# Substitutions in a nanobody designed against a GIY-YIG nuclease

The target was a bacterial GIY-YIG nuclease family protein, possibly a single domain of it.

Target sequence: MQFWYVYILRSLKDNQFYIGSTNNVKRRLKEHQLGKTVSTSKRLPIELIYFEAHRAKLDAIRREKYFKTTKGKTTLRQVLREFLK

Starting nanobody, numbered sequentially along the chain: QVQLAESGGGLVQAGGSLRLSCAASGRISSYSTMGWFRQAPGKERDFVAGIRIRYNRIYYADSVKGRFTITRDNYKNTLYLQMDSLKPEDTAVYYCKGSEYDEDDPDFYQVWGQGTLVTVSS

This is the structural model for those sequences.
Amino acid sequence: MQFWYVYILRSLKDNQFYIGSTNNVKRRLKEHQLGKTVSTSKRLPIELIYFEAHRAKLDAIRREKYFKTTKGKTTLRQVLREFLK
Amino acid sequence: QVQLAESGGGLVQAGGSLRLSCAASGRISSYSTMGWFRQAPGKERDFVAGIRIRYNRIYYADSVKGRFTITRDNYKNTLYLQMDSLKPEDTAVYYCKGSEYDEDDPDFYQVWGQGTLVTVSS
């Protein structure tokens, strides 16, 4: 049985989040770091700062959509409070 | 309001060295991240080197790894970029950047310096 992940990258260039979902965080992160992803290729370097694992794909997608909202980003800043300091 | 001021740019021959300085008006220990970016004519501003201050975690662009070194001096509130083995493609205006985190203001504050020109002749 496979997990589906929602993951958060932070750009050191623009200091903003990138939020995505995938079934393979390691592969997807490498793609971002190699500049193969249009949404992040001009925002390098990026670092993986957070992810959550979900048994259901649609739960991960719903969580991704939530984190992309203003309220969701506020939640992320609280979850990552010590790291973002 | 914190301000950043770069210095140390100039004209240098290929293979030469320069050290850039970025003086902060406030304590650099209060930043979440600091770093150096550069902009060549007609191009976007690109990342060069950066540091996460609290964790002392350092990042370099692939094009400068092994040639450039980012450091800081907390007593002088200054960030440095030592640039060795300079190439003509390193010619650019170099900018210092600082980012603060404020829990009461959820947007990340970013501060840029005015820039210092580095010209590397062949």

All structures and binding outcomes described here came from computational prediction, and none was measured.

Step 1. S32D in the nanobody's CDR1, together with R54S in CDR2, was predicted to impair binding. The pair added a negative charge and removed a positive one. Neither the starting design nor the variant could be placed reliably on the target, so no contacts were available to explain the difference. The starting design remained the parent, the design on which the next substitution was made.

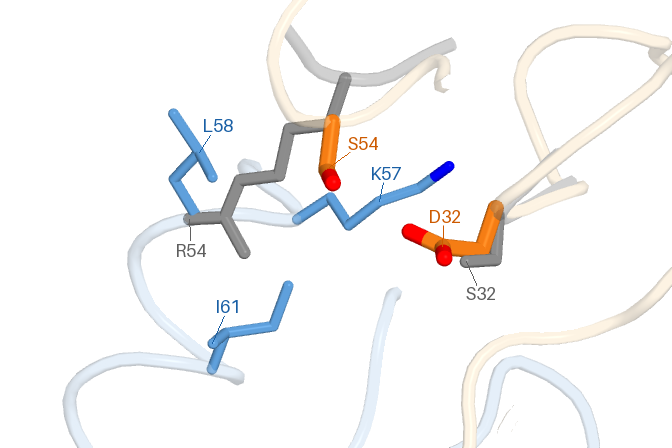
R54S and S32D near target Lys57, Leu58 and Ile61, with the old binder overlaid on the new pose, old side chains in gray, new ones in orange and target residues in blue. Throughout, dashed lines are the polar contacts of just the one model drawn; the text counts only contacts that most of the models share.

Step 2. Following R54H, the complex with the target was predicted to be less stable. Histidine is shorter than arginine and mostly uncharged at neutral pH. The binding position remained uncertain, so the loss could not be traced to a target partner, and Arg54 was kept.

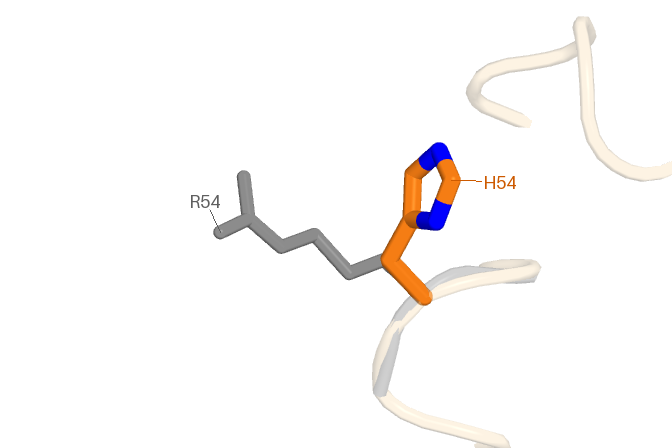
R54H, with the old binder overlaid on the new pose and no target residue near enough to show.

Step 3. What happened to predicted binding with T33S in CDR1 and R54K in CDR2 was that it went down. Both were conservative substitutions, one removing a methyl group and the other retaining a positive charge. With no dependable model of the complex, the cause was unclear, and neither was adopted.

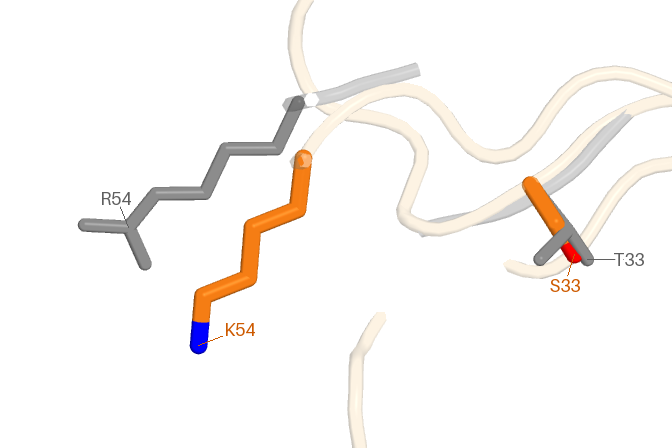
R54K and T33S, with the old binder overlaid on the new pose and no target residue within drawing range.

Step 4. R52K and Y55K, both in CDR2, were predicted to weaken binding. Lysines replaced a guanidinium group and an aromatic ring, but the nanobody again had no settled position from which to interpret the result. The parent was unchanged.

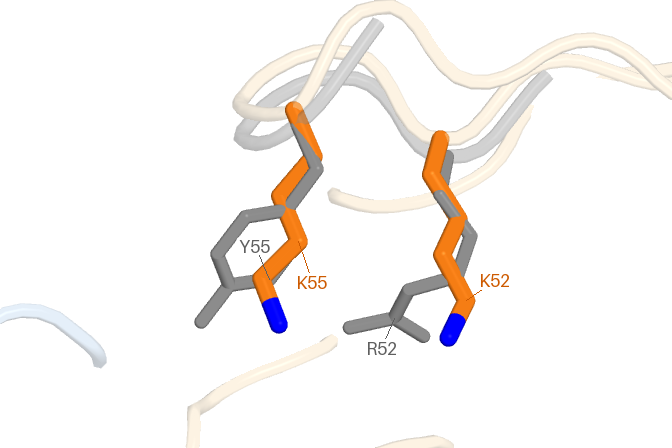
R52K and Y55K, with the old binder overlaid on the new pose and no target residue close by.

Step 5. Following R54W, the modelled complex was less stable. A large aromatic ring thus did not make up for the arginine, though the uncertain placement left the reason open. The starting design stayed as the parent.

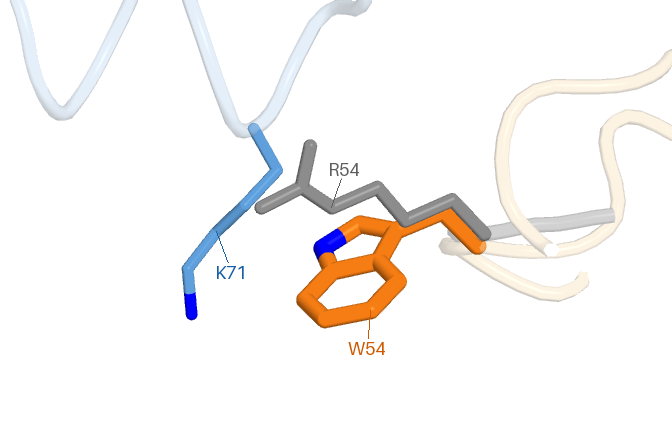
R54W near target Lys71, with the old binder overlaid on the new pose.

Step 6. With E100R and Y101F in CDR3, predicted binding went up. The parent had lacked a reliable placement, but the variant had one, with its Phe101 lying against Arg77, Arg81, Leu84 and Lys85 at the target's C-terminal end. Arginine and lysine have hydrocarbon stems beneath their charged tips, and together with a leucine these can make a good seat for a nonpolar ring. The nanobody's Arg100 made no lasting contact with the target. Phe101 was therefore the more visible contributor, but the charge reversal beside it could also have mattered. Both substitutions were carried forward.

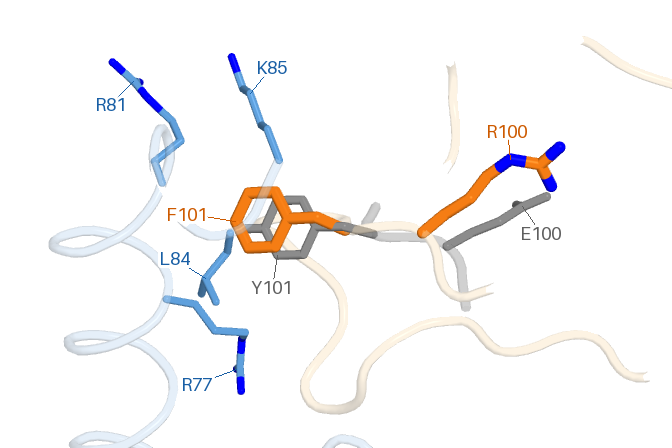
Y101F and E100R, shown with target Arg77, Arg81, Leu84 and Lys85.

Step 7. P106L, also in CDR3, was predicted to improve binding. Pro106 had made a hydrogen bond through its backbone to target Arg77. Leucine kept this bond and also rested against Arg77 and Gln78 on the target helix, so the gain plausibly came from covering more of that surface. Contacts shifted elsewhere too. The nanobody's Arg52 and Lys97 gained hydrogen bonds to the backbones of target Lys85 and Leu12, respectively, while its Glu103 came near the like-charged target Glu82. The nanobody lost the salt bridge from Asp46 to target Lys13, the packing of Arg52 against target Phe83, and the bond from Tyr55 to the backbone of target Glu82. This variant became the parent.

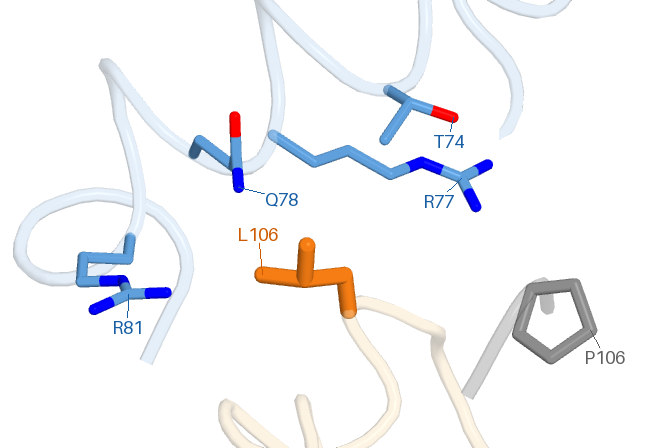
P106L beside target Thr74, Arg77, Gln78 and Arg81, with the old binder overlaid on the new pose.

Step 8. Following L106A, the complex was predicted to be less stable. Alanine preserved the backbone hydrogen bond to target Arg77 but lost the side-chain contacts with Arg77 and Gln78. This suggested that leucine's advantage came from its nonpolar bulk, beyond any effect of simply removing proline. Leu106 was retained.

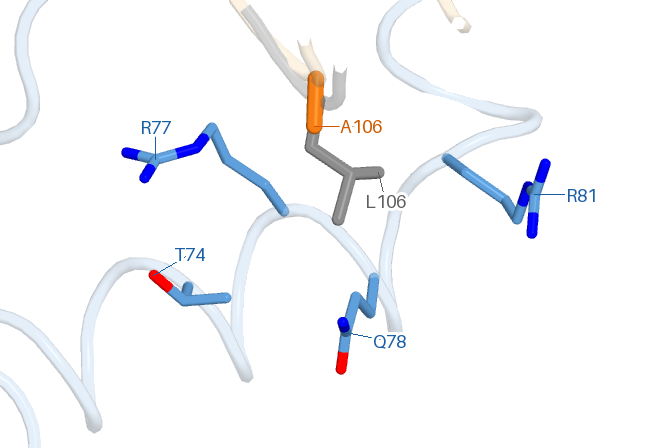
L106A beside target Thr74, Arg77, Gln78 and Arg81.

Step 9. What happened to predicted binding with R52D in CDR2 was that it fell sharply. In the parent, Arg52 lay against target Glu47, formed a salt bridge with it, and hydrogen-bonded to the backbones of target Phe83 and Lys85. It did so despite sitting near the positive target Arg10. With aspartate, the nanobody could no longer be positioned with confidence. A short acidic side chain would be expected to repel Glu47 and could not donate the same hydrogen bonds. Arg52 stayed.

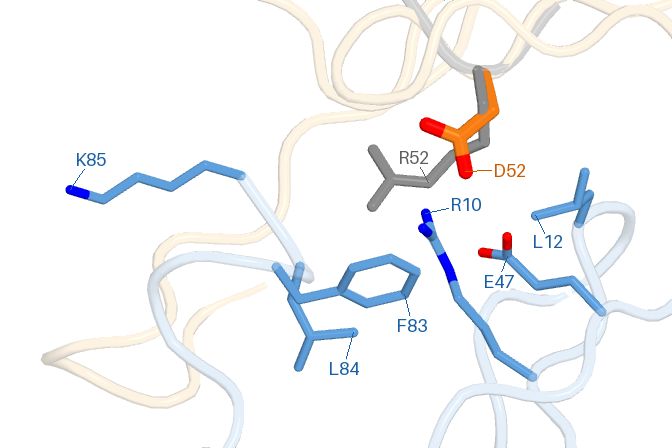
R52D, with the variant overlaid on the earlier design's pose, among target Arg10, Leu12, Glu47, Phe83, Leu84 and Lys85.

Step 10. S32G in CDR1 and Y55Q in CDR2 together impaired predicted binding. Ser32 had hydrogen-bonded to target Arg10 and to the backbone of target Leu84, whereas glycine only grazed Lys85. Tyr55 had rested against target Phe83, which glutamine scarcely reached. The nanobody's Arg52 gained packing against Phe83 but lost its bond to the Lys85 backbone. Losing the serine hydroxyl, the aromatic contact or both could have accounted for the result, and the pair was discarded.

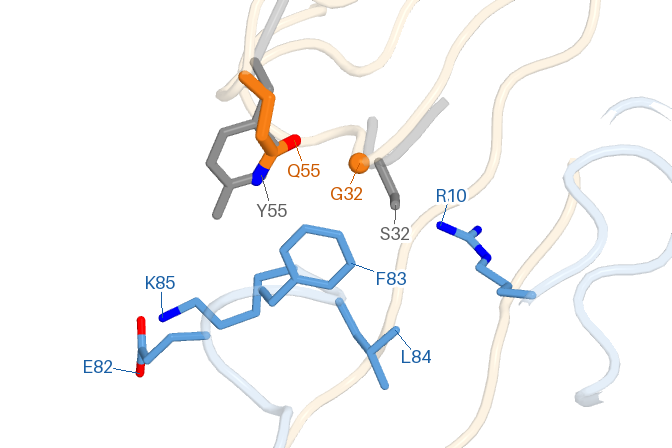
S32G and Y55Q, shown with target Arg10, Glu82, Phe83, Leu84 and Lys85.

Step 11. Following S99I and D105T in CDR3, the modelled complex was more stable. Ser99 had hydrogen-bonded to target Asn15, and isoleucine made a packing contact with the same residue instead. Position 105 had no persistent target contact as either aspartate or threonine. The nanobody's framework Asp46 regained its salt bridge with target Lys13, while its Lys97 lost the bond to the target Leu12 backbone. A polar target residue could apparently accept a nonpolar neighbour, although the benefit might also have come from the restored salt bridge or the removal of a charge at 105. Both substitutions entered the parent.

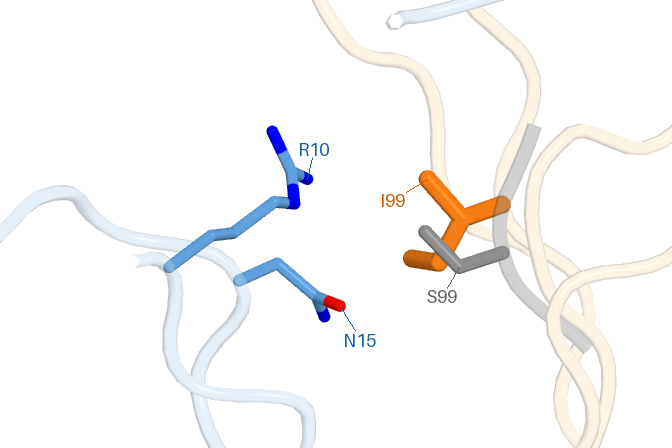
S99I beside target Arg10 and Asn15.

Step 12. With F101Y and L106G in CDR3, predicted binding dropped a long way. Where Phe101 had met target Arg77, Arg81, Leu84 and Lys85, tyrosine met only Lys85. Glycine at 106 lost leucine's backbone bond and packing, leaving only a faint contact with Arg77. The nanobody's Phe108 also came away from target Arg10, and its Glu103 no longer lay against Lys85 or near Glu82. CDR3 seemed to have loosened as a whole. Step 8 made the shortened side chain at 106 a likely contributor, but the effect of the tyrosine hydroxyl could not be separated out. The parent was kept.

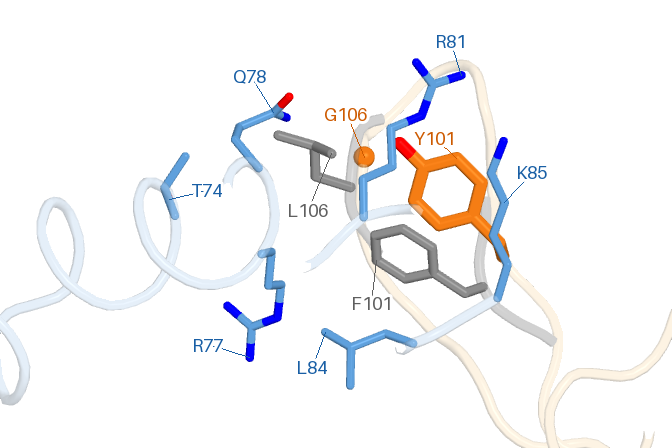
F101Y and L106G, shown with target Thr74, Arg77, Gln78, Arg81, Leu84 and Lys85.

Step 13. S32H in CDR1 was predicted to impair binding severely. In this parent, Ser32 bonded only to the backbone of target Leu84. Histidine kept that bond, added packing against Leu84 and hydrogen-bonded to target Arg10. The nanobody also gained salt bridges from Arg57 to target Glu47 and from Asp107 to target Arg77, and its Leu106 reached Arg81. However, its Arg52 lost both the Glu47 salt bridge and contact with Leu12, and its Phe101 left Arg77. The larger ring may have displaced interactions worth more than those it created, so added contacts alone were a poor guide. Ser32 was retained.

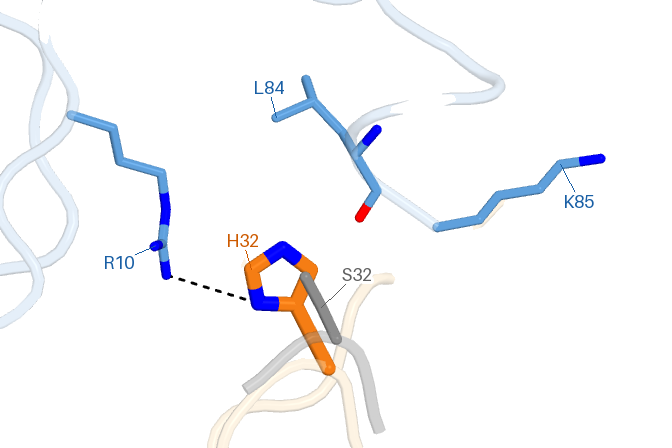
S32H beside target Arg10, Leu84 and Lys85.

Step 14. Following S32R, the complex was predicted to be far less stable. The serine's bond to the target Leu84 backbone gave way to a model with no trustworthy binding position. As with histidine, the side chain may have been too large for the site, and arginine would also have brought positive charge near target Arg10 and Lys85. The parent did not change.

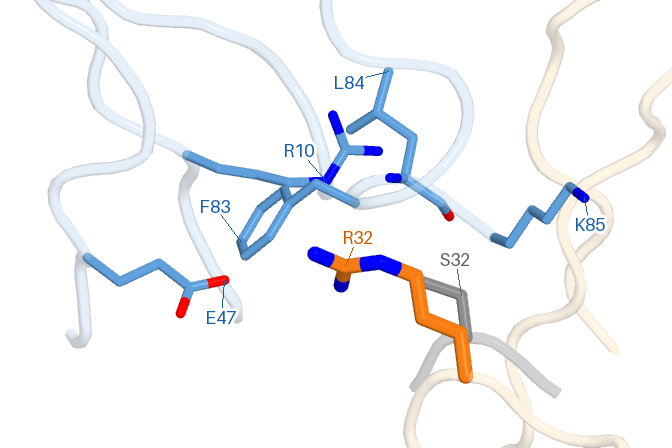
S32R among target Arg10, Glu47, Phe83, Leu84 and Lys85.

Step 15. What happened to predicted binding with R54F and Y55D in CDR2 was that it fell steeply. Arg54 had formed a salt bridge with target Glu82 and a hydrogen bond to its backbone, while Tyr55 lay against target Phe83. The variant had no reliable placement. The pair had put an aromatic ring where an acid was the partner and an acid where a ring was the partner, and either mismatch could have been costly. Neither was kept.

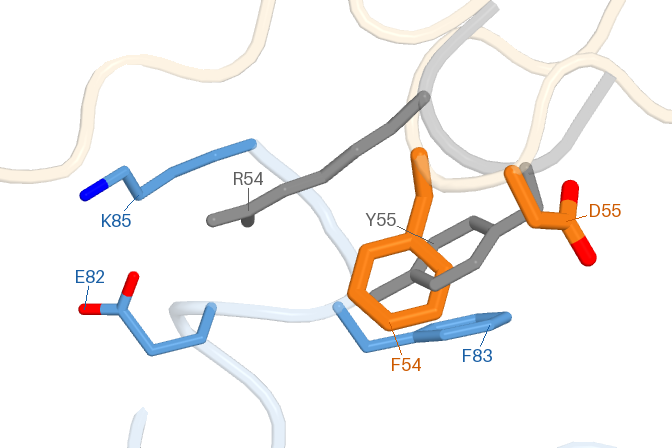
R54F and Y55D beside target Glu82, Phe83 and Lys85.

Step 16. R52F in CDR2, with F108Y in CDR3, was predicted to weaken binding greatly. Arg52 had contacted target Leu12 and Glu47, with a salt bridge to the latter and a hydrogen bond to the Phe83 backbone. Phe108 had nestled against target Arg10, Arg77 and Leu84. After the substitutions, the nanobody's position became uncertain. Phenylalanine could supply neither of arginine's polar interactions, which fitted the result of step 9, but the added hydroxyl at 108 may also have contributed. The parent was retained.

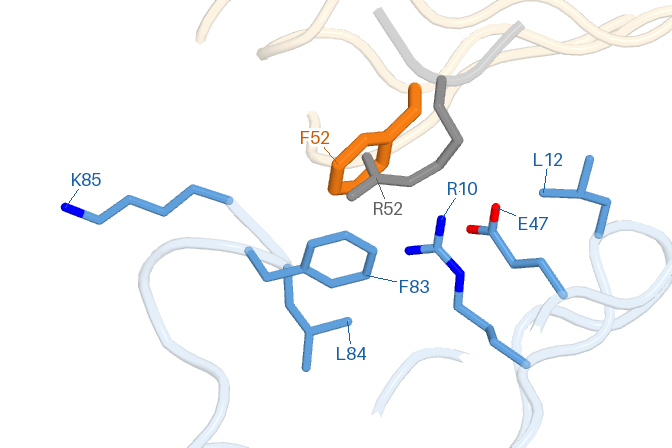
R52F among target Arg10, Leu12, Glu47, Phe83, Leu84 and Lys85.

The best design overall was the one from step 11, carrying S99I, E100R, Y101F, D105T and P106L, all in CDR3. It was predicted to bind far better than the starting nanobody, although confidence in its interface was only moderate.

Final sequence: QVQLAESGGGLVQAGGSLRLSCAASGRISSYSTMGWFRQAPGKERDFVAGIRIRYNRIYYADSVKGRFTITRDNYKNTLYLQMDSLKPEDTAVYYCKGIRFDEDTLDFYQVWGQGTLVTVSS

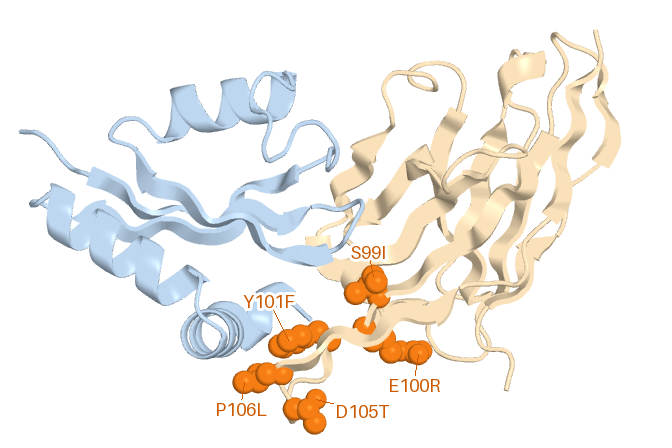
The whole final complex, with the target in pale blue, the binder in pale orange and side chains that differ from the start as orange spheres.

For this target, the predictions favored nonpolar CDR3 side chains against the C-terminal helix and its surroundings. The nanobody's Leu106 covered target Arg77 and Gln78, its Phe101 met Arg77, Arg81, Leu84 and Lys85, and its Phe108 met Arg10, Arg77 and Leu84. Leu106 had the most direct support, while Phe101, Phe108 and Ile99, which lay against target Asn15, were tested only in pairs.

In CDR2, the predictions favored arginines at 52 and 54 for target Glu47 and Glu82 and the nearby helix backbone, with an aromatic residue at 55 for target Phe83. In CDR1, they favored a small hydrogen-bonding serine at 32 beside the target Leu84 backbone. Other nanobody contacts were modelled but never tested by substitution: Glu103 paired with target Arg81 and Lys85; Phe37, Asp46, Phe47 and Lys97 gathered around target Lys13; and Tyr59 met target Leu12, Pro45 and Glu47. The changes to avoid, according to the predictions, were bulk at 32, a small side chain at 106, and loss of the arginine at 52 or 54.